# Reading an antibody interface against a DUF4926 protein

Our target is a DUF4926 domain-containing protein from Cyanophyceae.

Here is its sequence: MNETIKLLDVVALTEDLPEVNLYRGQVGTIVEILAGGKAFEVEFCDPSGRTYESLGLQPEQFIVLYFAPVSRAYSSFQVNEPR

And here is our starting antibody Fv, with heavy and light chains each numbered sequentially: VH: QVQLVQSGAEVKKPGASVKVSCKASGYISDRSVLHWVRQAPGQGLEWMGETFLLNGVATYNEKFKGKATMTRDTSTSTAYMELSSLRSEDTAVYYCTIIEFGPQRSAYWGQGTLVTVSS VL: DIVMTQTPLSLSVTPGQPASISCRSSQSLVNSNGKISLEWYLQKPGQSPKLLIYKVSNRASGVPDRFSGSGSGTDFTLKISRVEAEDVGVYYCFQKSVDTGTFGQGTKLEIK

The two are predicted to dock like this:
């Protein structure tokens, strides 16, 4: 129900990081949890699956992406609904 | 070429505190993690904790919570580990290591700092 | 806490021969509380440790391709395809969860 950032979450940058040639909207994957969950290693792969960058990021620098349709995310009181 | 240089060996009495420094020469991205690892004489490696260099937030091995304090000073490119209430079993070589992630991970290690706790 | 158990604790290898070191975790390193990174380190005599393998199977920068890592769940292996004299030292596996890291007890590799 609550979206805790976790390993293998797919994320997109919300800001530019020109010093490492990364820009807002680029997509990466959480591959390590750092600083007790206050930072994360995010890996960026090209379409062939090759890692072209990896670095530590703070949660404020990315947003978690969801590919599947989201059931009512605020329905913790409705957890008995199917799906 | 990046090198991590640690402070020199220390001899302490039980109950005292020690503060070990780890200074980077050369550029290391602050989007890296710094770990502290110790090794008692004749024994294996023990992870003490880590600091994310960008925000300075430390994560401690439970064994060292309340005993170790890990900090860093970005202006001097220096990290610190302070260990309080020293006991003889705290005698060890203390290492710092910085992990740079990148397309292929790199690790830089300090030379180690021997801390001897004896009465 | 997760305990990392290495076997063997010591091995002697003729130069040019392969070597294999096992590391077993007391809990699965997949789908446990938080995801866990599995690494291998080498500490040569009188030196600081150095990273060999990260995330199970990736070689760190500067590590020769004769070193390889594999495994999943609770069982992990470091292999050296052809041991060289410079490979002497103590090998450690390491896991790091969200709030704690644990080294194996070490495997000493010697040249026979």
């Amino acid at each position: 129900m609550n979206e805790t950032i976790k390993l293998l979450d797919v994320v997109a940058l919300t800001e530019d990081l020109p010093e490492v040639n990364l820009y807002r909207g680029q997509v990466g994957t959480i591959v390590e949890i750092l600083a007790g969950g206050k930072a994360f290693e995010v890996e960026f792969c090209d379409p062939s699956g090759r890692t072209y960058e990896s670095l530590g990021l703070q949660p404020e620098q990315f947003i978690v992406l969801y590919f599947a349709p989201v059931s009512r995310a605020y329905s913790s009181f409705q957890v008995n609904e199917p799906r | 070429q990046v090198q991590l240089v640690q402070s020199g060996a220390e001899v302490k009495k039980p109950g005292a505190s020690v503060k070990v420094s780890c200074k980077a020469s050369g550029y290391i991205s602050d989007r890296s993690v710094l770990h502290w690892v110790r090794q008692a004489p004749g024994q294996g490696l023990e992870w003490m904790g880590e600091t994310f260099l960008l925000n300075g937030v430390a994560t401690y091995n439970e064994k060292f919570k309340g005993k170790a304090t890990m900090t860093r000073d970005t202006s001097t490119s220096t990290a610190y580990m302070e260990l309080s209430s020293l006991r003889s079993e705290d005698t060890a070589v203390y290492y710092c290591t910085i992990i740079e992630f990148g397309p292929q991970r790199s690790a830089y290690w300090g030379q180690g700092t021997l801390v001897t706790v004896s009465s | 806490d997760i305990v990392m158990t290495q076997t063997p604790l010591s091995l002697s290898v003729t130069p040019g021969q392969p070597a294999s070191i096992s590391c077993r975790s007391s809990q699965s390193l997949v789908n446990s509380n938080g995801k866990i990174s599995l690494e291998w380190y080498l500490q040569k005599p009188g030196q600081s440790p150095k990273l060999l393998i990260y995330k199970v199977s990736n070689r760190a920068s500067g590590v020769p391709d004769r070193f390889s890592g594999s495994g999943s769940g609770t069982d992990f292996t470091l292999k050296i395809s052809r041991v060289e004299a410079e490979d002497v030292g103590v090998y450690y596996c390491f896991q790091k969860s969200v709030d704690t890291g644990t080294f194996g007890q070490g495997t000493k590799l010697e040249i026979k």

Every structure and binding effect we discuss is a model's prediction, not an experimental finding.

## 1. Heavy R31H

With heavy R31H in place, predicted binding is stronger than for the starting design. In CDR-H1, arginine reaches target L17 and Q61 and forms a salt bridge with target E19. Histidine gives those up, stays against target L55 and G56, and adds a second hydrogen bond to that glycine's backbone. A compact ring may suit this strand better, though nearby CDR-H2 contacts also shift. This candidate becomes the parent sequence, the one we build on.

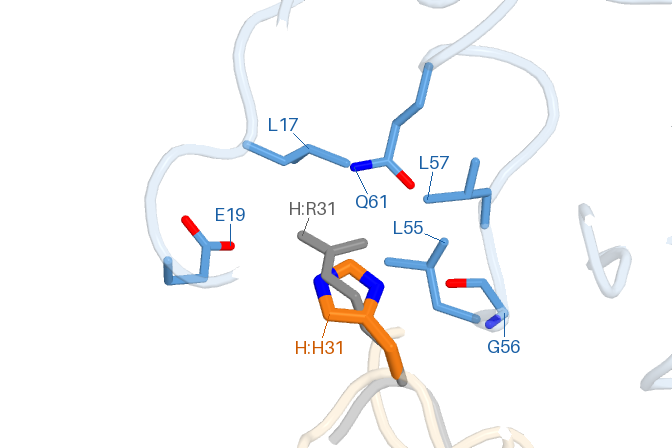
Heavy R31H, with the old side chain gray, the new one orange, and target L17, E19, L55, G56, L57 and Q61 blue. These views use one predicted model apiece and draw its polar contacts as dashes; the discussion ignores those that don't recur across predictions.

## 2. Light S32R

Looking at light S32R, the predicted verdict is neutral. This CDR-L1 serine has no lasting target contact, and arginine only brings a positive charge near another, target K6. We keep the parent sequence.

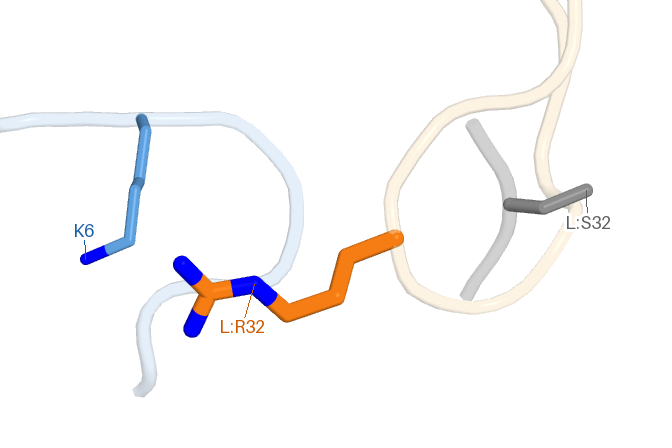
Light S32R beside target K6.

## 3. Heavy E50F/heavy P103Y/light N33F

The candidate heavy E50F/heavy P103Y/light N33F is predicted to be sharply affinity-reducing. In the parent sequence, heavy E50 hydrogen-bonds to the target A35 backbone, heavy P103 rests on target Y52 and E53, and light N33 meets target L8. Three new aromatic rings may crowd the interface, but the complex cannot be modelled reliably, so we cannot assign blame. We discard all three.

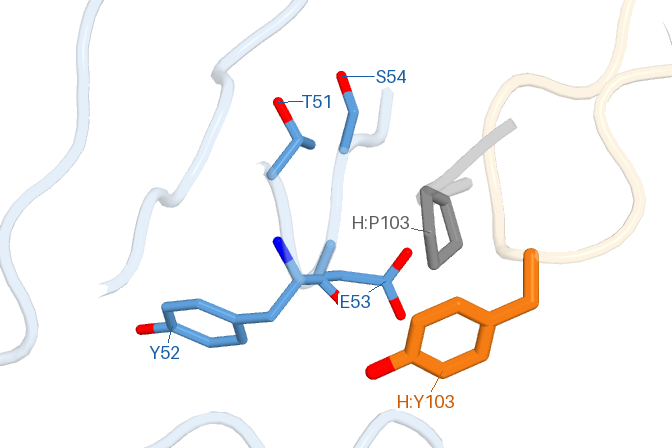
Heavy P103Y, overlaid on the parent sequence's pose, with target T51, Y52, E53 and S54.

## 4. Heavy L54Y/N55Q/F101L

Heavy L54Y/N55Q/F101L makes modelled binding far weaker. In CDR-H2, the tyrosine adds a hydrogen bond to target Q61, while the glutamine trades one with the target K38 backbone for one with Q58. In CDR-H3, phenylalanine covers target L34, E41, S54, L55 and G56, whereas leucine reaches only E41 and L55. That lost coverage is a plausible cause, but the mutations arrive together, and none is kept.

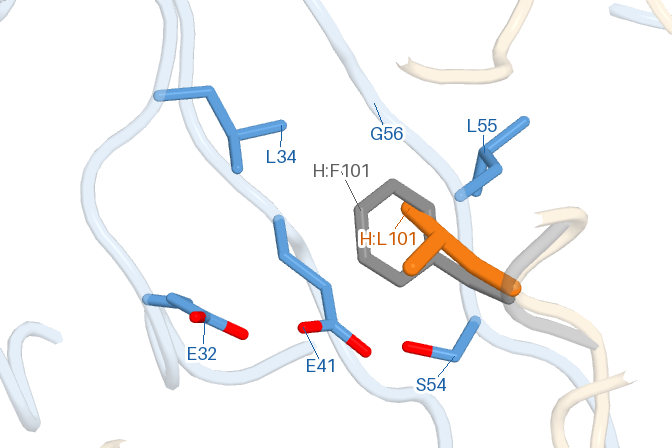
Heavy F101L among target E32, L34, E41, S54, L55 and G56.

## 5. Heavy L54G/light K35V/light S97G

We evaluate heavy L54G/light K35V/light S97G, and the computed call is favorable. In CDR-L1, lysine's salt bridge with target E43 gives way to valine nestling against target L8 and V31. Heavy G54 largely lets go of target Q58, and light G97, replacing a serine without stable contacts, just grazes target I33.

Burying nonpolar surface may be worth more here than pairing charges, although nothing isolates the valine. All three mutations enter the parent sequence.

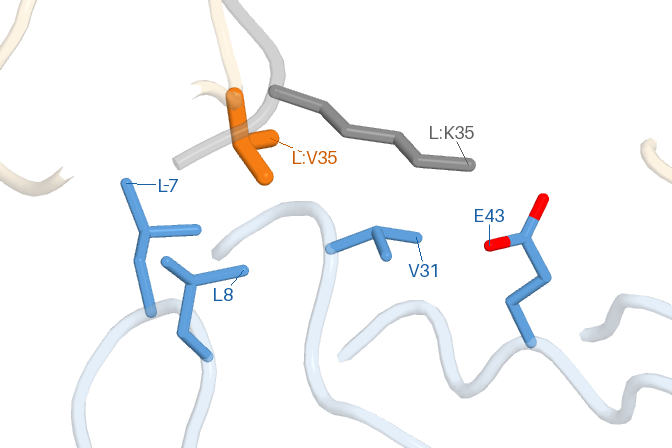
Light K35V with target L7, L8, V31 and E43.

## 6. Light N31D

With light N31D in place, expected binding is about the same as for the new parent sequence. Asparagine only brushes target L7 and aspartate finds no regular partner, so little changes. The asparagine stays.

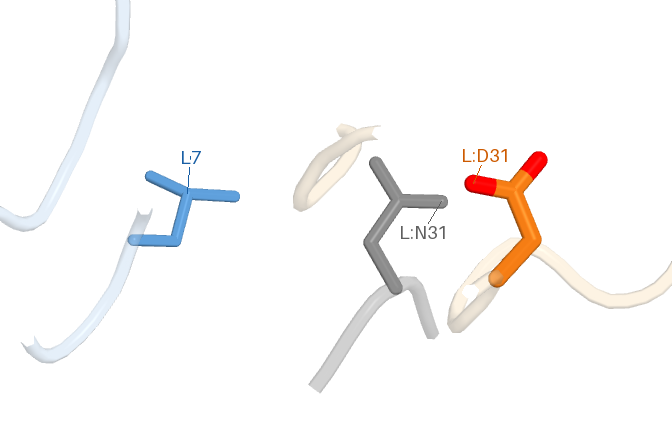
Light N31D near target L7.

## 7. Light S32L

Looking at light S32L, the modelled verdict is neutral. Serine now skims target L7, but leucine, although hydrophobic, never settles against it. We leave this mutation behind.

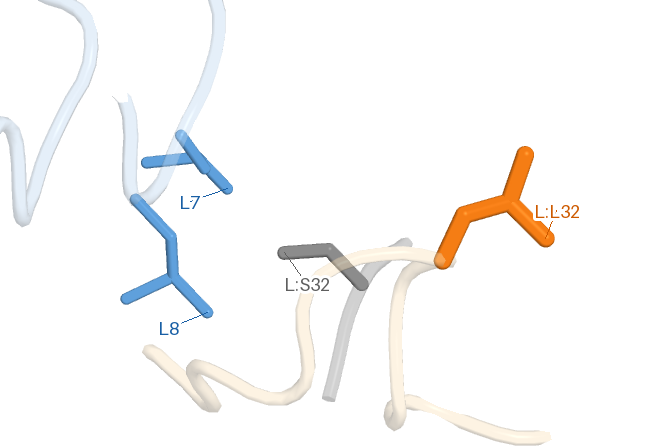
Light S32L near target L7 and L8.

## 8. Light S32D

The prediction classes light S32D as affinity-neutral. Aspartate loses the faint contact with target L7 and gains nothing lasting. Neither charge seems useful here, and we retain serine.

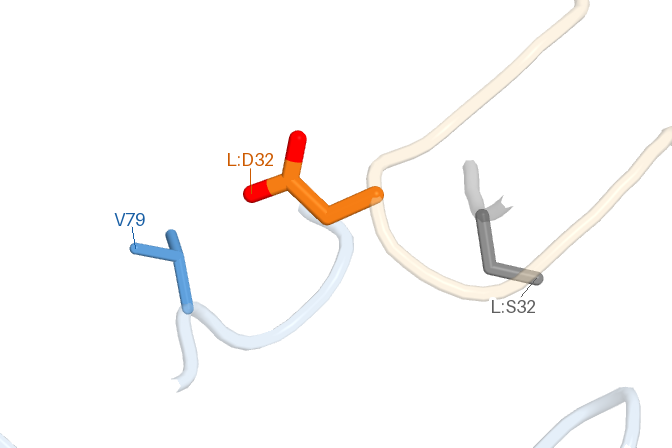
Light S32D with target V79, the earlier binder overlaid on the new pose.

## 9. Heavy F101W

Heavy F101W makes predicted binding weaker. Notice that tryptophan touches the same target residues as phenylalanine. The losses lie elsewhere: heavy E50 drops its hydrogen bond to target A35, and heavy T59 leaves target A35 and G36. Perhaps the larger ring nudges CDR-H2 away from that loop. We keep phenylalanine.

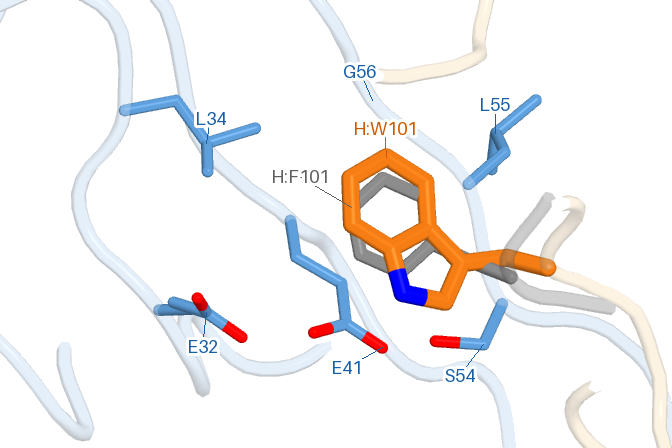
Heavy F101W among target E32, L34, E41, S54, L55 and G56.

## 10. Heavy G102E

We assess heavy G102E, and the predicted call is unfavorable. The backbone hydrogen bond from this CDR-H3 position to target S54 survives, but the new carboxylate sits near target E53. Repulsion is the likely cost, and glycine stays.

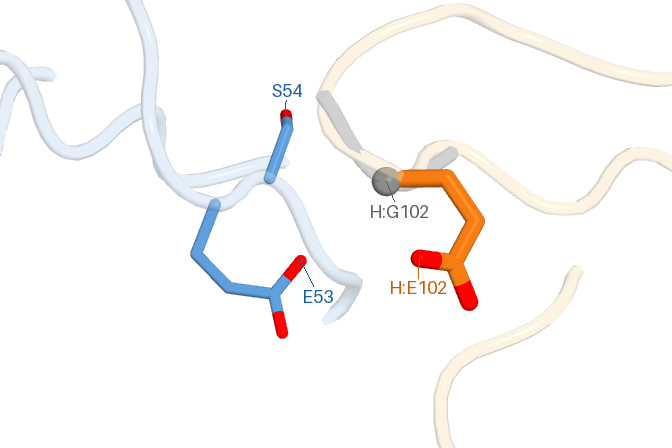
Heavy G102E beside target E53 and S54.

## 11. Heavy T59V

With heavy T59V in place, computed binding roughly matches the parent sequence. These similarly shaped side chains both lie against target A35 and G36, suggesting that threonine's hydroxyl is dispensable. The mutation is not carried forward.

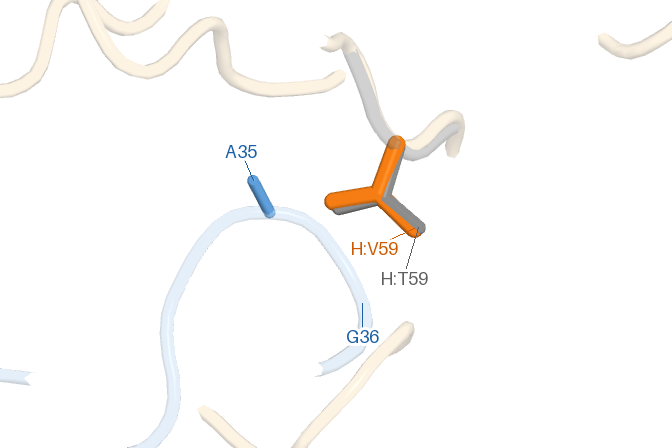
Heavy T59V beside target A35 and G36.

## 12. Heavy G102K

For heavy G102K, the predicted verdict is neutral. Lysine preserves the backbone bond to target S54 but forms no salt bridge with E53. So a long side chain fits, which supports charge as glutamate's problem. We still keep glycine.

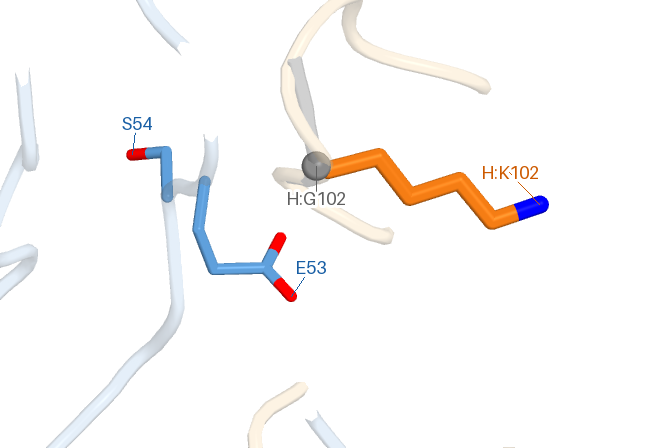
Heavy G102K beside target E53 and S54.

## 13. Heavy E50I

Heavy E50I is modelled as affinity-neutral. The hydrogen bond to the target A35 backbone disappears, and isoleucine scarcely reaches target L34, which heavy V33 now contacts. That bond looks replaceable, so its loss alone probably doesn't explain the tryptophan result. The parent sequence stands.

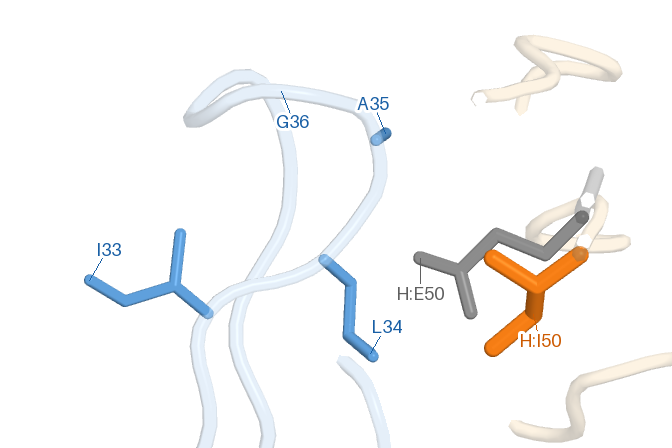
Heavy E50I with target I33, L34, A35 and G36.

## 14. Heavy I28V/light V30D/light T100S

Heavy I28V/light V30D/light T100S makes no appreciable difference to predicted binding. None of these positions consistently touches the target before or after, which probably explains the indifference. We adopt none of them.

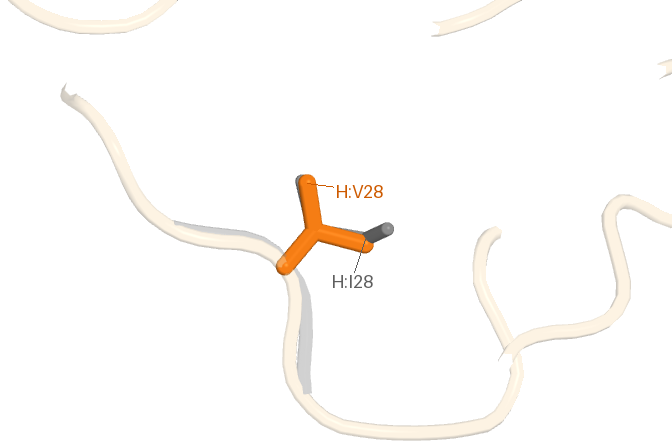
Heavy I28V, with no target residue close enough to draw.

## 15. Light N31A/K55Q/G97P

We evaluate light N31A/K55Q/G97P, and the computed call is unfavorable. In CDR-L2, lysine leans on target V31 and forms salt bridges with target E32 and E41; uncharged glutamine makes only glancing contacts. Alanine loses a marginal contact with target L7, while the proline position gains a backbone hydrogen bond with target I33. The missing salt bridges are our leading suspect, though untested alone. We drop this candidate.

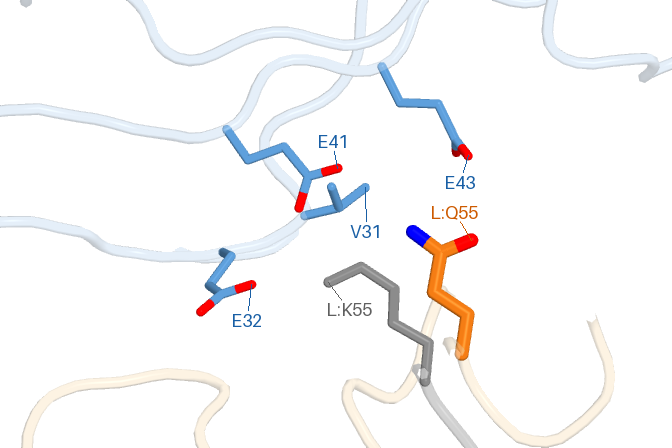
Light K55Q with target V31, E32, E41 and E43.

## 16. Light S32V

With light S32V in place, modelled binding is essentially unchanged. Serine's slight touch on target L7 goes, and valine, like leucine, finds no foothold. Serine remains.

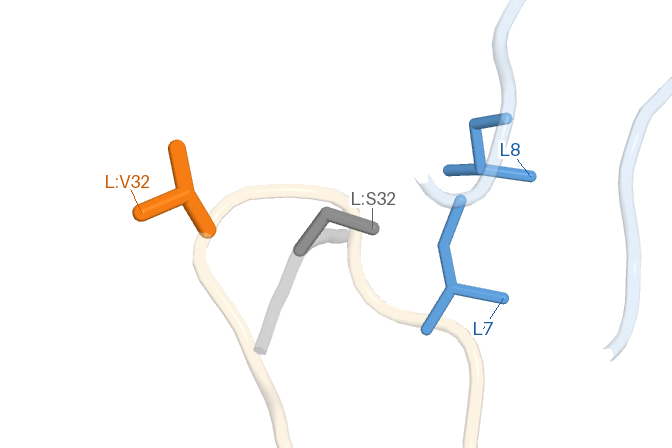
Light S32V near target L7 and L8.

## 17. Heavy F52I/G54Y/P103M

Looking at heavy F52I/G54Y/P103M, the predicted verdict is strongly unfavorable. Phenylalanine spans target L34, A39 and G56, whereas isoleucine reaches only A35 and A39. Tyrosine settles against target Q58, but neighboring heavy N55 loses both that residue and its bond to target K38. Methionine keeps proline's contact with target Y52 and loses E53. Several losses may add up, and we cannot separate them. We keep the parent sequence.

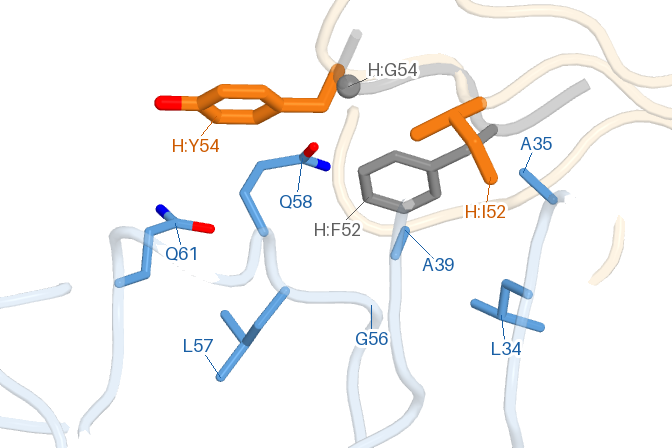
Heavy F52I/G54Y with target L34, A35, A39, G56, L57, Q58 and Q61.

## What this target wants from a binder

Our best design is candidate 5, carrying heavy R31H/L54G and light K35V/S97G, and it is predicted to bind far better than the start.

Here is its sequence: VH: QVQLVQSGAEVKKPGASVKVSCKASGYISDHSVLHWVRQAPGQGLEWMGETFLGNGVATYNEKFKGKATMTRDTSTSTAYMELSSLRSEDTAVYYCTIIEFGPQRSAYWGQGTLVTVSS VL: DIVMTQTPLSLSVTPGQPASISCRSSQSLVNSNGVISLEWYLQKPGQSPKLLIYKVSNRASGVPDRFSGSGSGTDFTLKISRVEAEDVGVYYCFQKGVDTGTFGQGTKLEIK

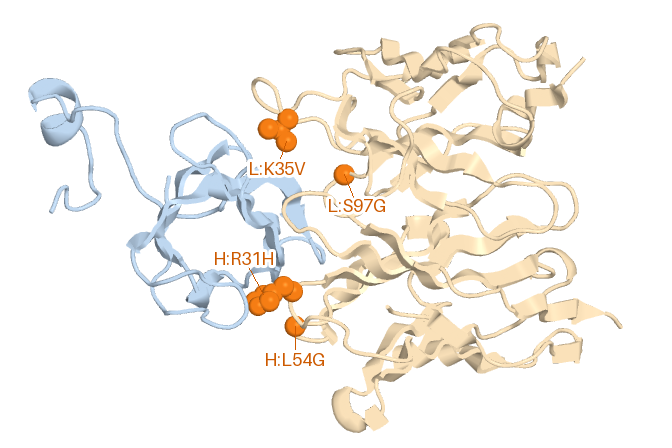
The final complex, with the target pale blue, the binder pale orange, and side chains that differ from the start as orange spheres.

So what should we take away? The predictions favor phenylalanines at heavy 52 and 101, covering the strands around target L34 and G56, and positive charges at light K55 and heavy R105, facing target E32 and E41. Of these, only heavy F101 is tested alone, and heavy R105 is never varied.

They also favor histidine at heavy 31, bonded to the target G56 backbone, and a CDR-H3 that pairs heavy G102 with target S54 while heavy P103 rests alongside. A small hydrophobic residue at light 35, against target L8 and V31, is favored in company with glycines at heavy 54 and light 97.

The predictions argue against tryptophan at heavy 101 and negative charge at heavy 102. More tentatively, they discourage shrinking either phenylalanine, neutralizing light K55, or adding several aromatic rings at once. Light 32 tolerates every replacement tried and rewards none: on this target, predicted gains come with side chains that actually reach its surface.